# Substitutions in a nanobody against a Rhizoctonia solani DRBM domain-containing protein

The target, a DRBM domain-containing protein from Rhizoctonia solani, possibly a single domain of it: MPSPYKFVDPRIKPYSAQLQECSERHKFELESKSTTKKENGYDVHEFYFIVNGIAYTQYMAISSTLKEAKNKAAGFIISSGVLEQFTG

The starting nanobody: EVQLVESGGGQVETGGSLRLSCQASGSSFSLYSHAWFRQRPGKEREFVATISSVGGLTTYGSSVKGRFTISRDNAKSTVYLQMNSLKPEDTAVYYCYAAYGGRTSWGQGTQVTVSS

Predicted starting complex, target first:
């Protein structure tokens, strides 16, 4: 049984990278859904994660770039406590 | 169908504070994720802050982190943006955005002007 993944400051490693590493260590499925809305020369990205087949739309993040939306949604999942059931 | 109306914009001096409100009309407010975007003069609309539909989880654009706070009150169907320590570069039209299940809506925008 692997030791629990330790999350660190996102300035050291982006939350999306940490979430992927956590899923590999603890062997849970990690998928995602993104939607891009194009508005008069700018983009809005909506992003949420699907963890072991459960869509966490309540933890959707919204941002100007896909990369930001993904990292912000990962931060929401990490902060929500959802992952404790898989890492403990 | 969700309609969003922003208010609370205005003129304020550098270092001042302002609170924007985004009033939503329509059903199912609590299911929506919300965000604020802004458009500075001559720039593209850019992300400011977002709040999750559950748990009140928030995150911010790097230029406003630590100064701005997004919050929501589901009972009043309202999203807020508390803006502290305002700078001239925060001068912009601020837009409220809502999303749920493929449905999206924008507010009309409210002008914030920060004078030197």
């Amino acid at each position: 049984m692997p030791s629990p993944y330790k999350f660190v400051d996102p300035r050291i490693k982006p939350y999306s990278a940490q979430l992927q590493e956590c899923s590999e260590r603890h062997k849970f499925e990690l998928e995602s859904k993104s939607t891009t809305k194009k508005e008069n020369g700018y983009d809005v990205h909506e992003f949420y994660f699907i963890v072991n087949g459960i869509a966490y739309t309540q933890y959707m993040a919204i941002s100007s770039t896909l990369k930001e939306a993904k990292n912000k949604a990962a931060g929401f999942i990490i902060s929500s406590g959802v992952l404790e059931q898989f890492t403990g | 169908e969700v309609q969003l109306v922003e208010s609370g914009g205005g003129q304020v001096e550098t270092g001042g504070s302002l609170r924007l409100s985004c009033q939503a009309s329509g059903s199912s407010f609590s299911l929506y994720s919300h965000a604020w975007f802004r458009q500075r003069p001559g720039k593209e609309r850019e992300f400011v802050a977002t709040i999750s539909s559950v748990g009140g989880l928030t995150t911010y654009g790097s230029s406003v982190k630590g100064r701005f706070t997004i919050s929501r009150d589901n009972a009043k169907s309202t999203v807020y943006l508390q803006m502290n320590s305002l700078k001239p570069e925060d001068t912009a039209v601020y837009y409220c955005y809502a999303a749920y299940g493929g449905r999206t809506s924008w507010g009309q925008g409210t002008q914030v002007t920060v004078s030197s």

The site spans target strands carrying Lys37, Tyr42, Val44, Glu46 and Ile62, a loop from Thr57 to Met60, and a helix carrying Lys72 and Phe76. The binder meets it with its three CDR loops and several framework residues. Numbering is sequential along each chain, not by an antibody scheme.

All structures and binding changes here are computed predictions, not observations. Each trial modifies the best design so far, called the template.

## Ser33Leu

Ser33Leu: keep or toss, binding-wise? Toss; predicted binding is far worse. In CDR1, Ser33 only grazes target Thr57, Met60 and Ile62. With leucine, the binder cannot be placed reliably on the target, which suggests too little room for a bulky side chain.

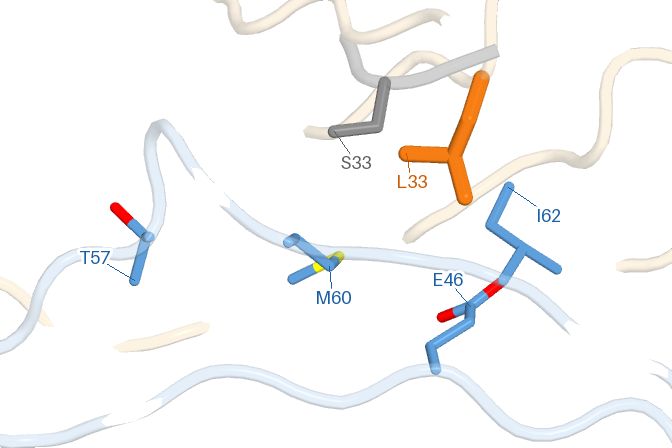
Ser33Leu beside target Glu46, Thr57, Met60 and Ile62, with the old side chain gray, the new one orange and target residues blue. Throughout, dashed lines are the polar contacts of just the one model drawn; the text counts only contacts that most of the models share.

## Ser33Ile/His34Val

Is complex formation favoured or disfavoured by Ser33Ile/His34Val? Strongly disfavoured, in the prediction, so the template stays. Both original CDR1 residues lightly brush target Ile62, and the variant has no dependable bound arrangement. Isoleucine may crowd position 33, though His34Val could also contribute.

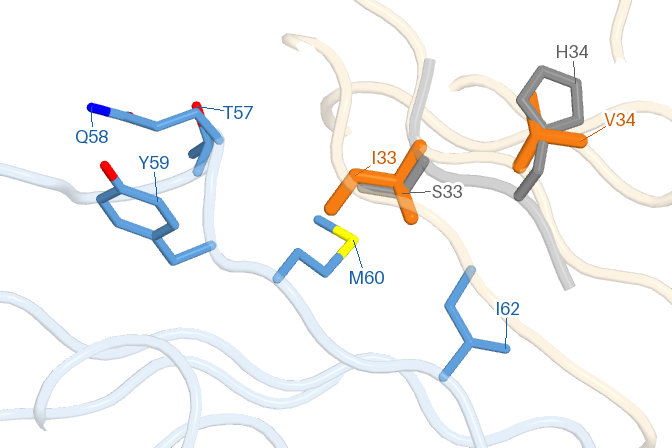
Ser33Ile/His34Val near target Thr57, Met60 and Ile62.

## Gly101Arg

Does Gly101Arg weaken or strengthen the binder's grip? It strengthens the predicted grip, and the variant becomes the template. Gly101 in CDR3 has no lasting target contact, whereas arginine rests against target Thr57. That contact may help, or replacing flexible glycine may steady the loop.

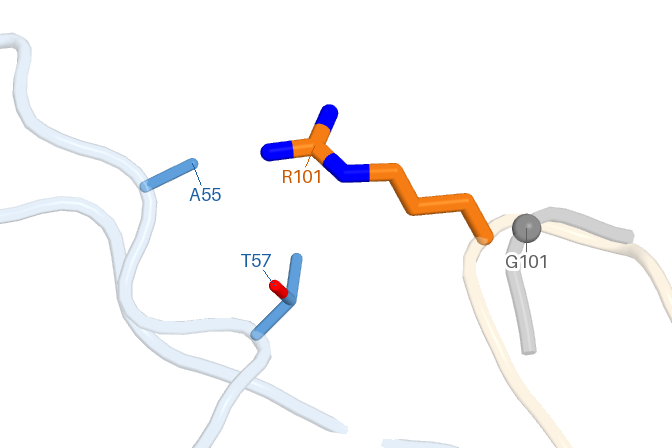
Gly101Arg with target Ala55 and Thr57.

## Ser52Thr/Thr59Pro

Does Ser52Thr/Thr59Pro disrupt association with the target? Yes, modelled association suffers, and the pair is dropped. In CDR2, Thr52 keeps serine's packing against target Tyr59 and Phe76 and adds a hydrogen bond to the target Gln58 backbone. Pro59, however, only skims target Lys72, losing threonine's hydrogen bond to it and contact with Phe76.

Binder Phe47 and Ser53 also lose backbone hydrogen bonds, and binder Leu57 leaves target Tyr59. Proline may distort the backbone, but neither substitution is tested alone.

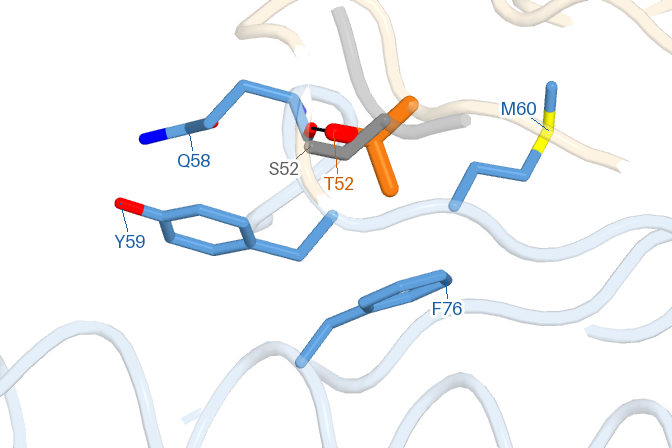
Ser52Thr among target Gln58, Tyr59, Met60 and Phe76.

## Ser33Ala

Does Ser33Ala damage the interface? No, predicted binding holds about level, and the template keeps serine. In this template, Ser33 touches target Met60 and hydrogen-bonds to its backbone. Alanine gives up that bond but packs against both Met60 and Ile62, while binder Leu57 and Tyr60 lose contacts with the target helix. Small size seems to matter more here than the hydroxyl.

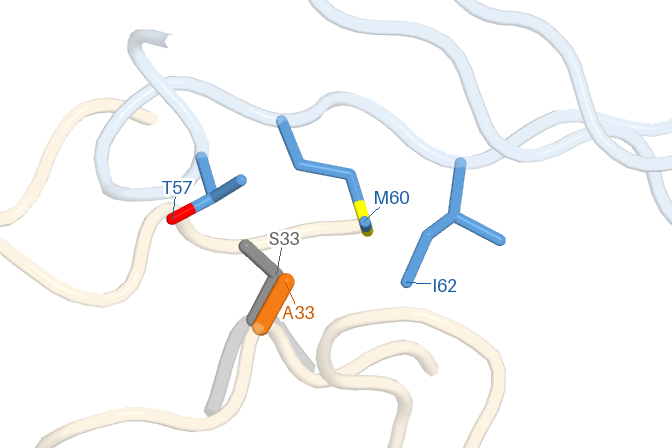
Ser33Ala beside target Thr57, Met60 and Ile62.

## Ser33Ile/Tyr97Asp

Ser33Ile/Tyr97Asp: keep or toss? Toss; computed binding falls sharply, with no trustworthy complex. The template's Ser33 bonds to the target Met60 backbone, and Tyr97 in CDR3 covers target Val44 and Ile62 while hydrogen-bonding to Glu46. Crowding at 33 or a charge against that hydrophobic patch could each explain the result.

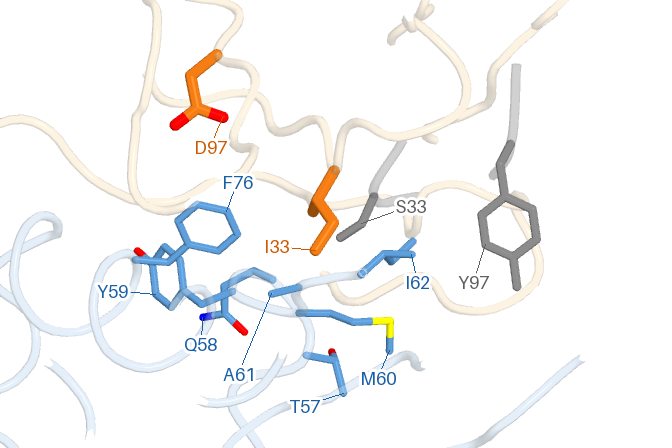
Ser33Ile/Tyr97Asp with target Thr57 through Ile62 and Phe76.

## Arg101Ser

Is complex formation favoured or disfavoured by Arg101Ser? Favoured, according to the model, and serine enters the template. Arginine's contact with target Thr57 disappears and serine makes no stable replacement, so the contacts do not explain the gain. Since both residues improve on glycine, loop conformation may matter more than reaching Thr57.

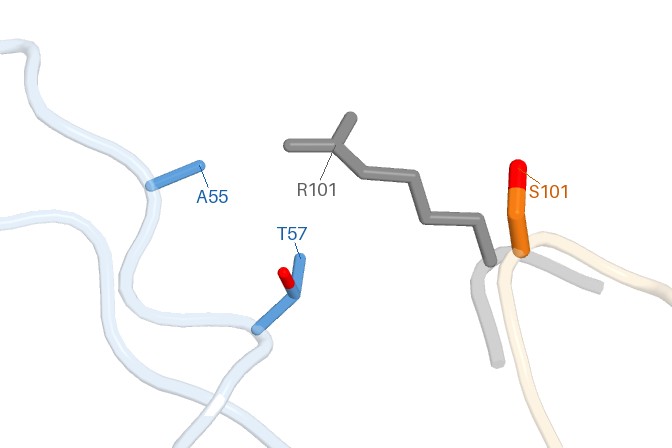
Arg101Ser with target Ala55 and Thr57.

## Thr50Tyr/Thr58Tyr

Does Thr50Tyr/Thr58Tyr weaken or strengthen the grip? It greatly weakens the predicted grip and is discarded. In CDR2, Thr50 lies against target Phe76, which binder Thr58 scarcely reaches. The variant finds no convincing fit. Two aromatic rings may overfill the space beside the helix, though their separate effects are unknown.

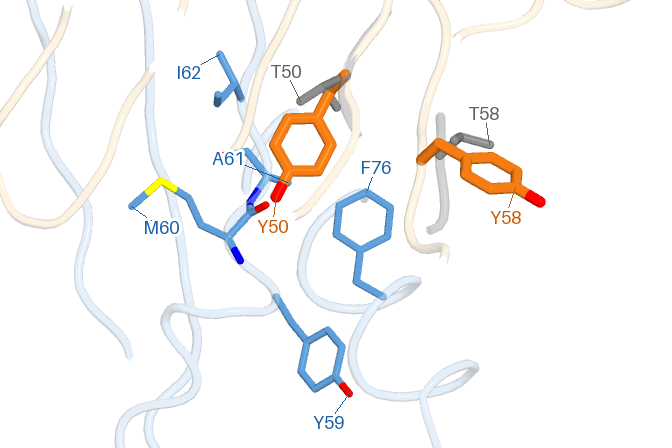
Thr50Tyr/Thr58Tyr laid onto the template's pose, near target Tyr59, Ile62 and Phe76.

## Thr59Glu

Does Thr59Glu disrupt association? No, association is predicted to improve, and glutamate is carried forward. This CDR2 position still packs against target Lys72 and Phe76, although the hydrogen bonds to Lys72 from threonine and from the binder's Tyr60 backbone are lost.

Elsewhere, binder Ser33 gains a bond to the target Met60 backbone, and binder Thr50 gains packing with target Ile62 and a bond to its backbone. The benefit may come from this closer seating, or from attraction between glutamate and the positive lysine.

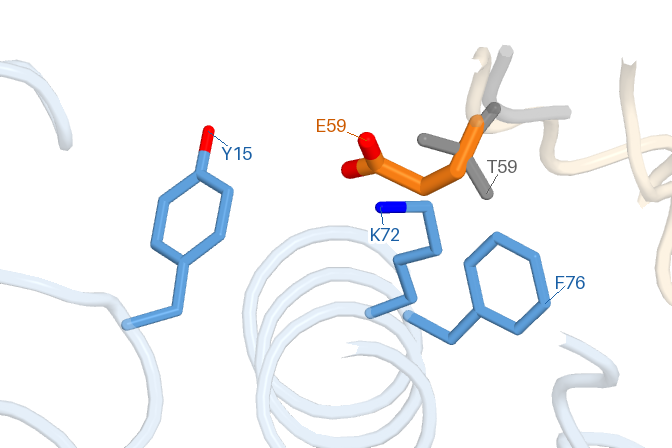
Thr59Glu beside target Tyr15, Lys72 and Phe76.

## Ser52Leu

Does Ser52Leu damage the interface? Yes, binding is expected to suffer badly, so serine stays. Ser52 in CDR2 tucks against target Tyr59 and Phe76, and leucine leaves no reliable docking. A hydrophobic residue might seem suited to these rings, but the space is probably too tight.

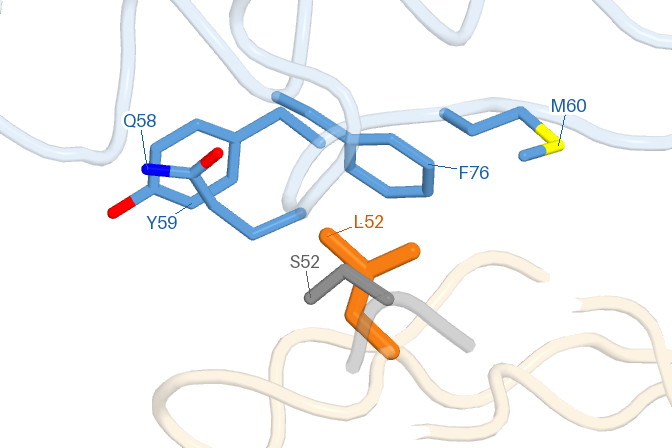
Ser52Leu among target Gln58, Tyr59, Met60 and Phe76.

## Tyr97Gln

Tyr97Gln: keep or toss, for binding? Toss; the prediction is far worse, and no credible complex emerges. Glutamine could in principle hydrogen-bond to target Glu46 as tyrosine does. It lacks the broad ring that covers target Val44 and Ile62, however, which is the likely cost.

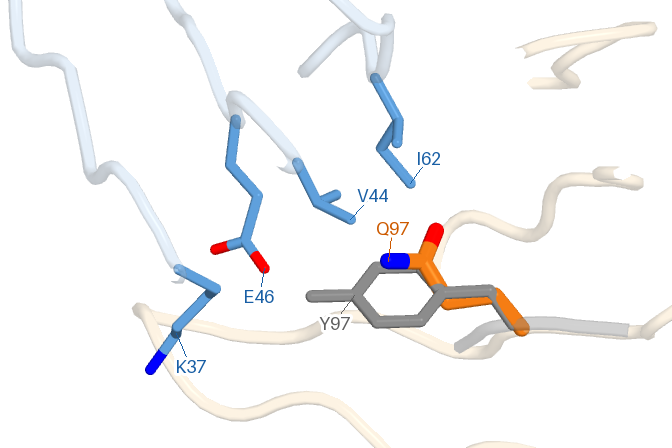
Tyr97Gln laid onto the template's pose, near target Lys37, Val44, Glu46 and Ile62.

## Val54Gly/Thr104Ser

Is complex formation favoured or disfavoured by Val54Gly/Thr104Ser? Favoured, as computed, and both join the template. Gly54 in CDR2 sheds valine's packing against target Gln58 and Tyr59 but keeps the backbone-to-backbone hydrogen bond with Gln58.

In CDR3, Ser104 hydrogen-bonds to target Lys37 where threonine merely leaned on it, and the backbone of binder Gly102 gains a bond to the same lysine. Better polar pairing there may be the reason, but the credit cannot be assigned to either substitution.

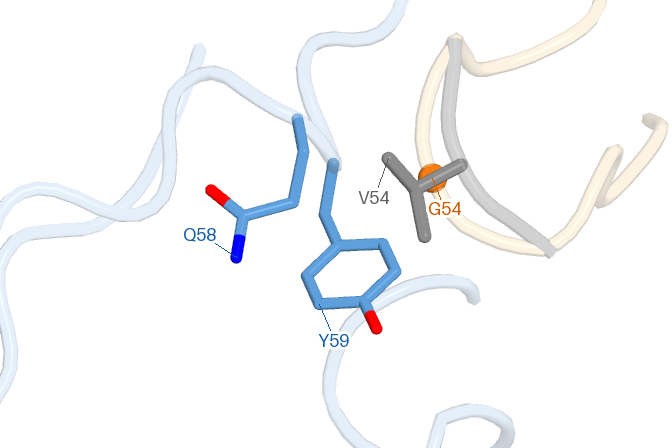
Val54Gly beside target Gln58 and Tyr59.

## Thr50Ile/Ser52Leu

Does Thr50Ile/Ser52Leu loosen or tighten the binder's hold? It loosens the modelled hold severely, and the template stands. Binder Thr50 sits against target Ile62 and Phe76, and Ser52 against target Tyr59 and Phe76; the variant has no well-defined placement. Ser52Leu alone already has this effect, so the trial says little about isoleucine at 50.

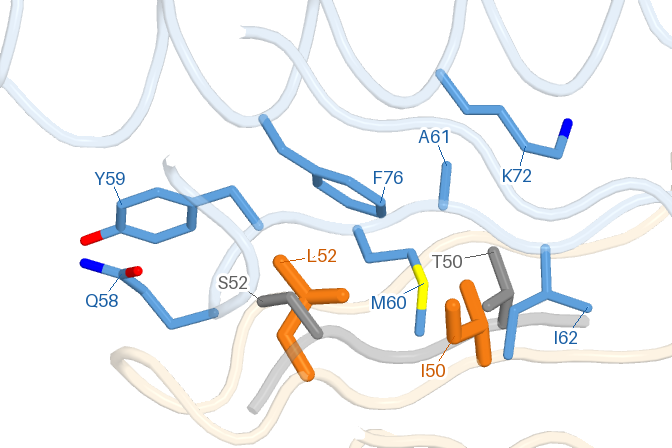
Thr50Ile/Ser52Leu near target Tyr59, Ile62, Lys72 and Phe76.

## Ala99Thr

Does Ala99Thr disrupt association? No, predicted association is essentially unaffected, and alanine remains. Ala99 in CDR3 touches target Glu46. Threonine adds a hydrogen bond to it and reaches target Ile62, but binder Ser33 loses its hold on target Met60 and binder Thr50 stops packing against Ile62. The gains and losses plausibly cancel.

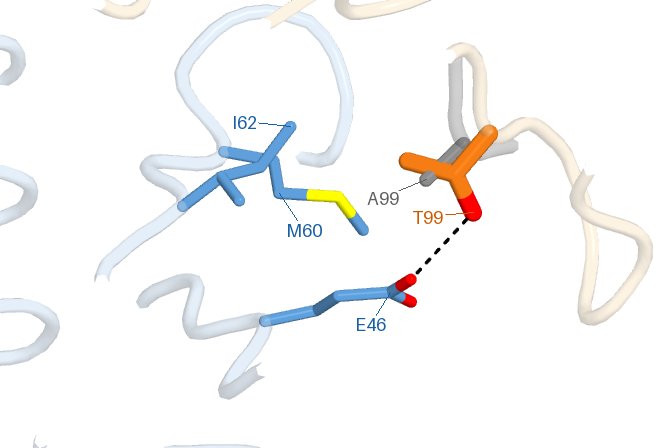
Ala99Thr with target Glu46, Met60 and Ile62.

## Tyr97Phe

Does Tyr97Phe damage the interface? Yes, predicted binding suffers, and tyrosine is retained. Phenylalanine still covers target Val44 and Ile62 but cannot hydrogen-bond to Glu46, and new packing of binder Ser104 against target Lys37 does not compensate. The loss is milder than with glutamine, suggesting that the ring preserves the fit and the hydroxyl adds to it.

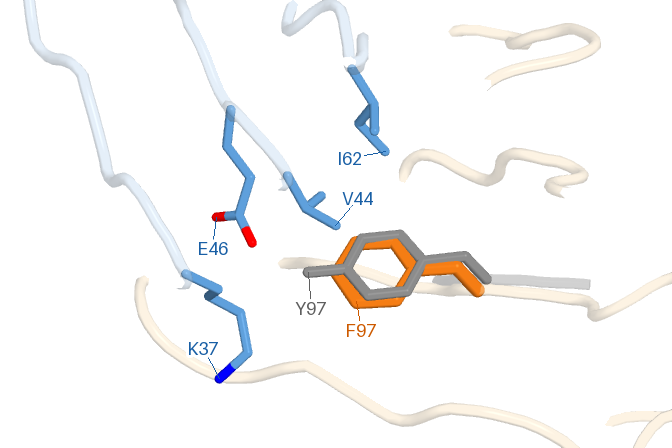
Tyr97Phe beside target Lys37, Val44, Glu46 and Ile62.

## Ser33Tyr/Ser53Ile

Ser33Tyr/Ser53Ile: keep or toss? Toss; modelled binding is much poorer, with no dependable complex. Binder Ser33 nestles against target Met60 and Ile62, while Ser53 in CDR2 bonds to the target Gln58 backbone through both its own backbone and its hydroxyl. Tyrosine is probably too large, and isoleucine has no hydroxyl; either may contribute.

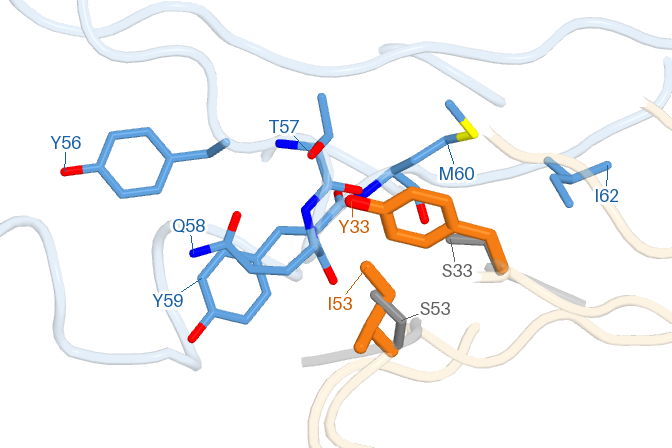
Ser33Tyr/Ser53Ile laid onto the template's pose, near target Gln58, Met60 and Ile62.

## Ser33Tyr/Gly102Ala

Is complex formation favoured or disfavoured by Ser33Tyr/Gly102Ala? Heavily disfavoured in the model, so neither is adopted. Gly102 in CDR3 offers its backbone to target Lys37, and alanine might alter that geometry, but the variant gives no reliable structure to inspect. Crowding against target Met60 is also plausible, as every variant with a bulky residue at 33 fares similarly.

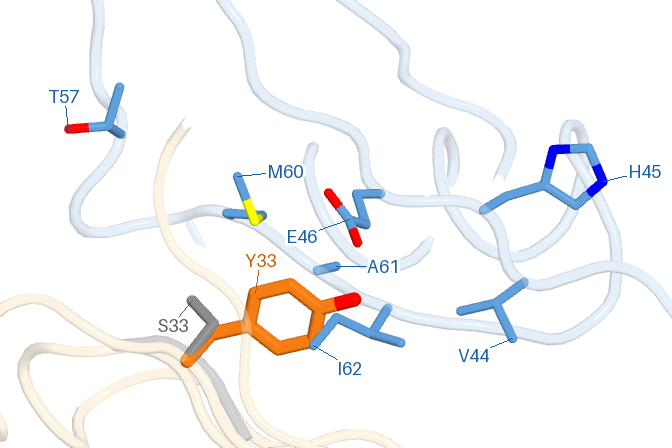
Ser33Tyr laid onto the template's pose, near target Glu46, Thr57, Met60 and Ile62.

## Ser53His

Does Ser53His weaken or strengthen the grip? It weakens the computed grip, and serine stays. Histidine preserves the hydrogen bonding to the target Gln58 backbone and adds packing against that residue. However, binder Ser33 loses its bond to target Met60, and binder Ser52 parts from target Tyr59. The larger side chain may nudge its neighbours out of place.

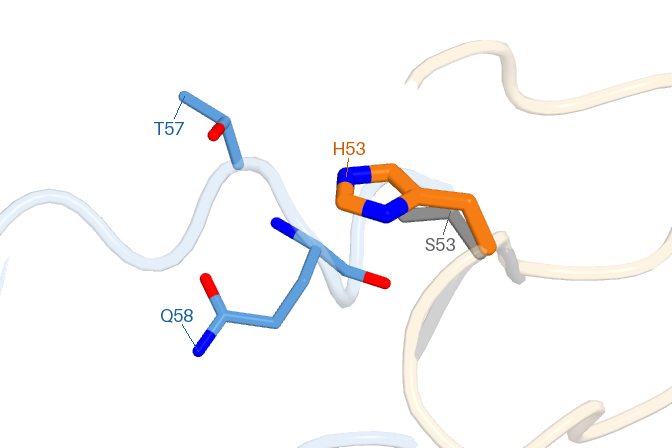
Ser53His beside target Thr57 and Gln58.

## Tyr97Asp

Does Tyr97Asp disrupt association? Yes, drastically in the prediction, and the template is unchanged. No convincing bound structure remains. Aspartate removes the ring from target Val44 and Ile62 and would put a negative charge near target Glu46, probably replacing a hydrogen bond with repulsion.

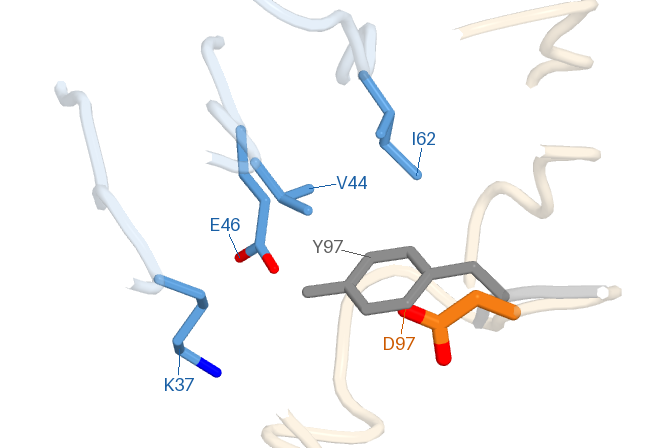
Tyr97Asp laid onto the template's pose, near target Lys37, Val44, Glu46 and Ile62.

## Val54Gly/Thr59Glu/Gly101Ser/Thr104Ser

The best design overall carries these four substitutions, with Ser101 reached by way of arginine. It is predicted to bind far better than the starting nanobody, and its interface is modelled with confidence.

Its sequence: EVQLVESGGGQVETGGSLRLSCQASGSSFSLYSHAWFRQRPGKEREFVATISSGGGLTEYGSSVKGRFTISRDNAKSTVYLQMNSLKPEDTAVYYCYAAYSGRSSWGQGTQVTVSS

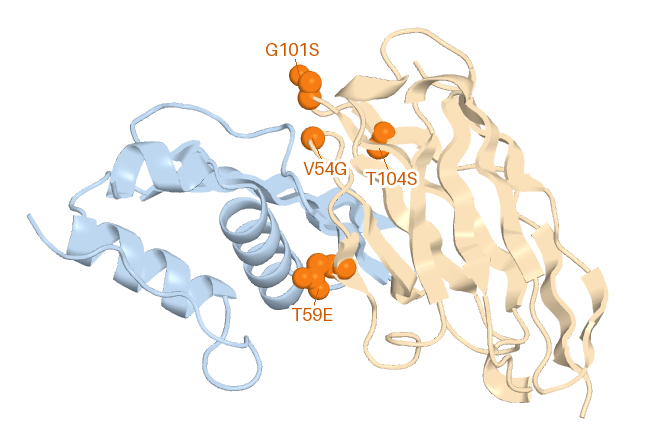
The whole final complex, target pale blue and binder pale orange, with side chains that differ from the start as orange spheres.

## What this target wants from a binder

On the target's strands, the predictions favour tyrosine at binder position 97, with its ring over target Val44 and Ile62 and its hydroxyl on Glu46. Binder Ala35, Phe37, Arg45, Phe47 and Trp106 complete this surface around target Tyr42, Val44 and Ile62, though no trial varies them.

Along the target's loop and helix, they favour small residues: serine or alanine at binder position 33, serine at 52 and 53, and the retained threonine at 50. Glutamate at 59 suits the neighbourhood of target Lys72. Serine is preferred at 101 despite lacking a steady contact, and binder Gly54 and Ser104 are favoured as a pair, bonding to target Gln58 and Lys37 respectively.

The predictions argue against bulk at binder positions 33, 52 and 53, and against losing either the ring or the hydroxyl at 97. Proline at 59 and tyrosines at 50 and 58 are also suspect, although they appear only in paired substitutions.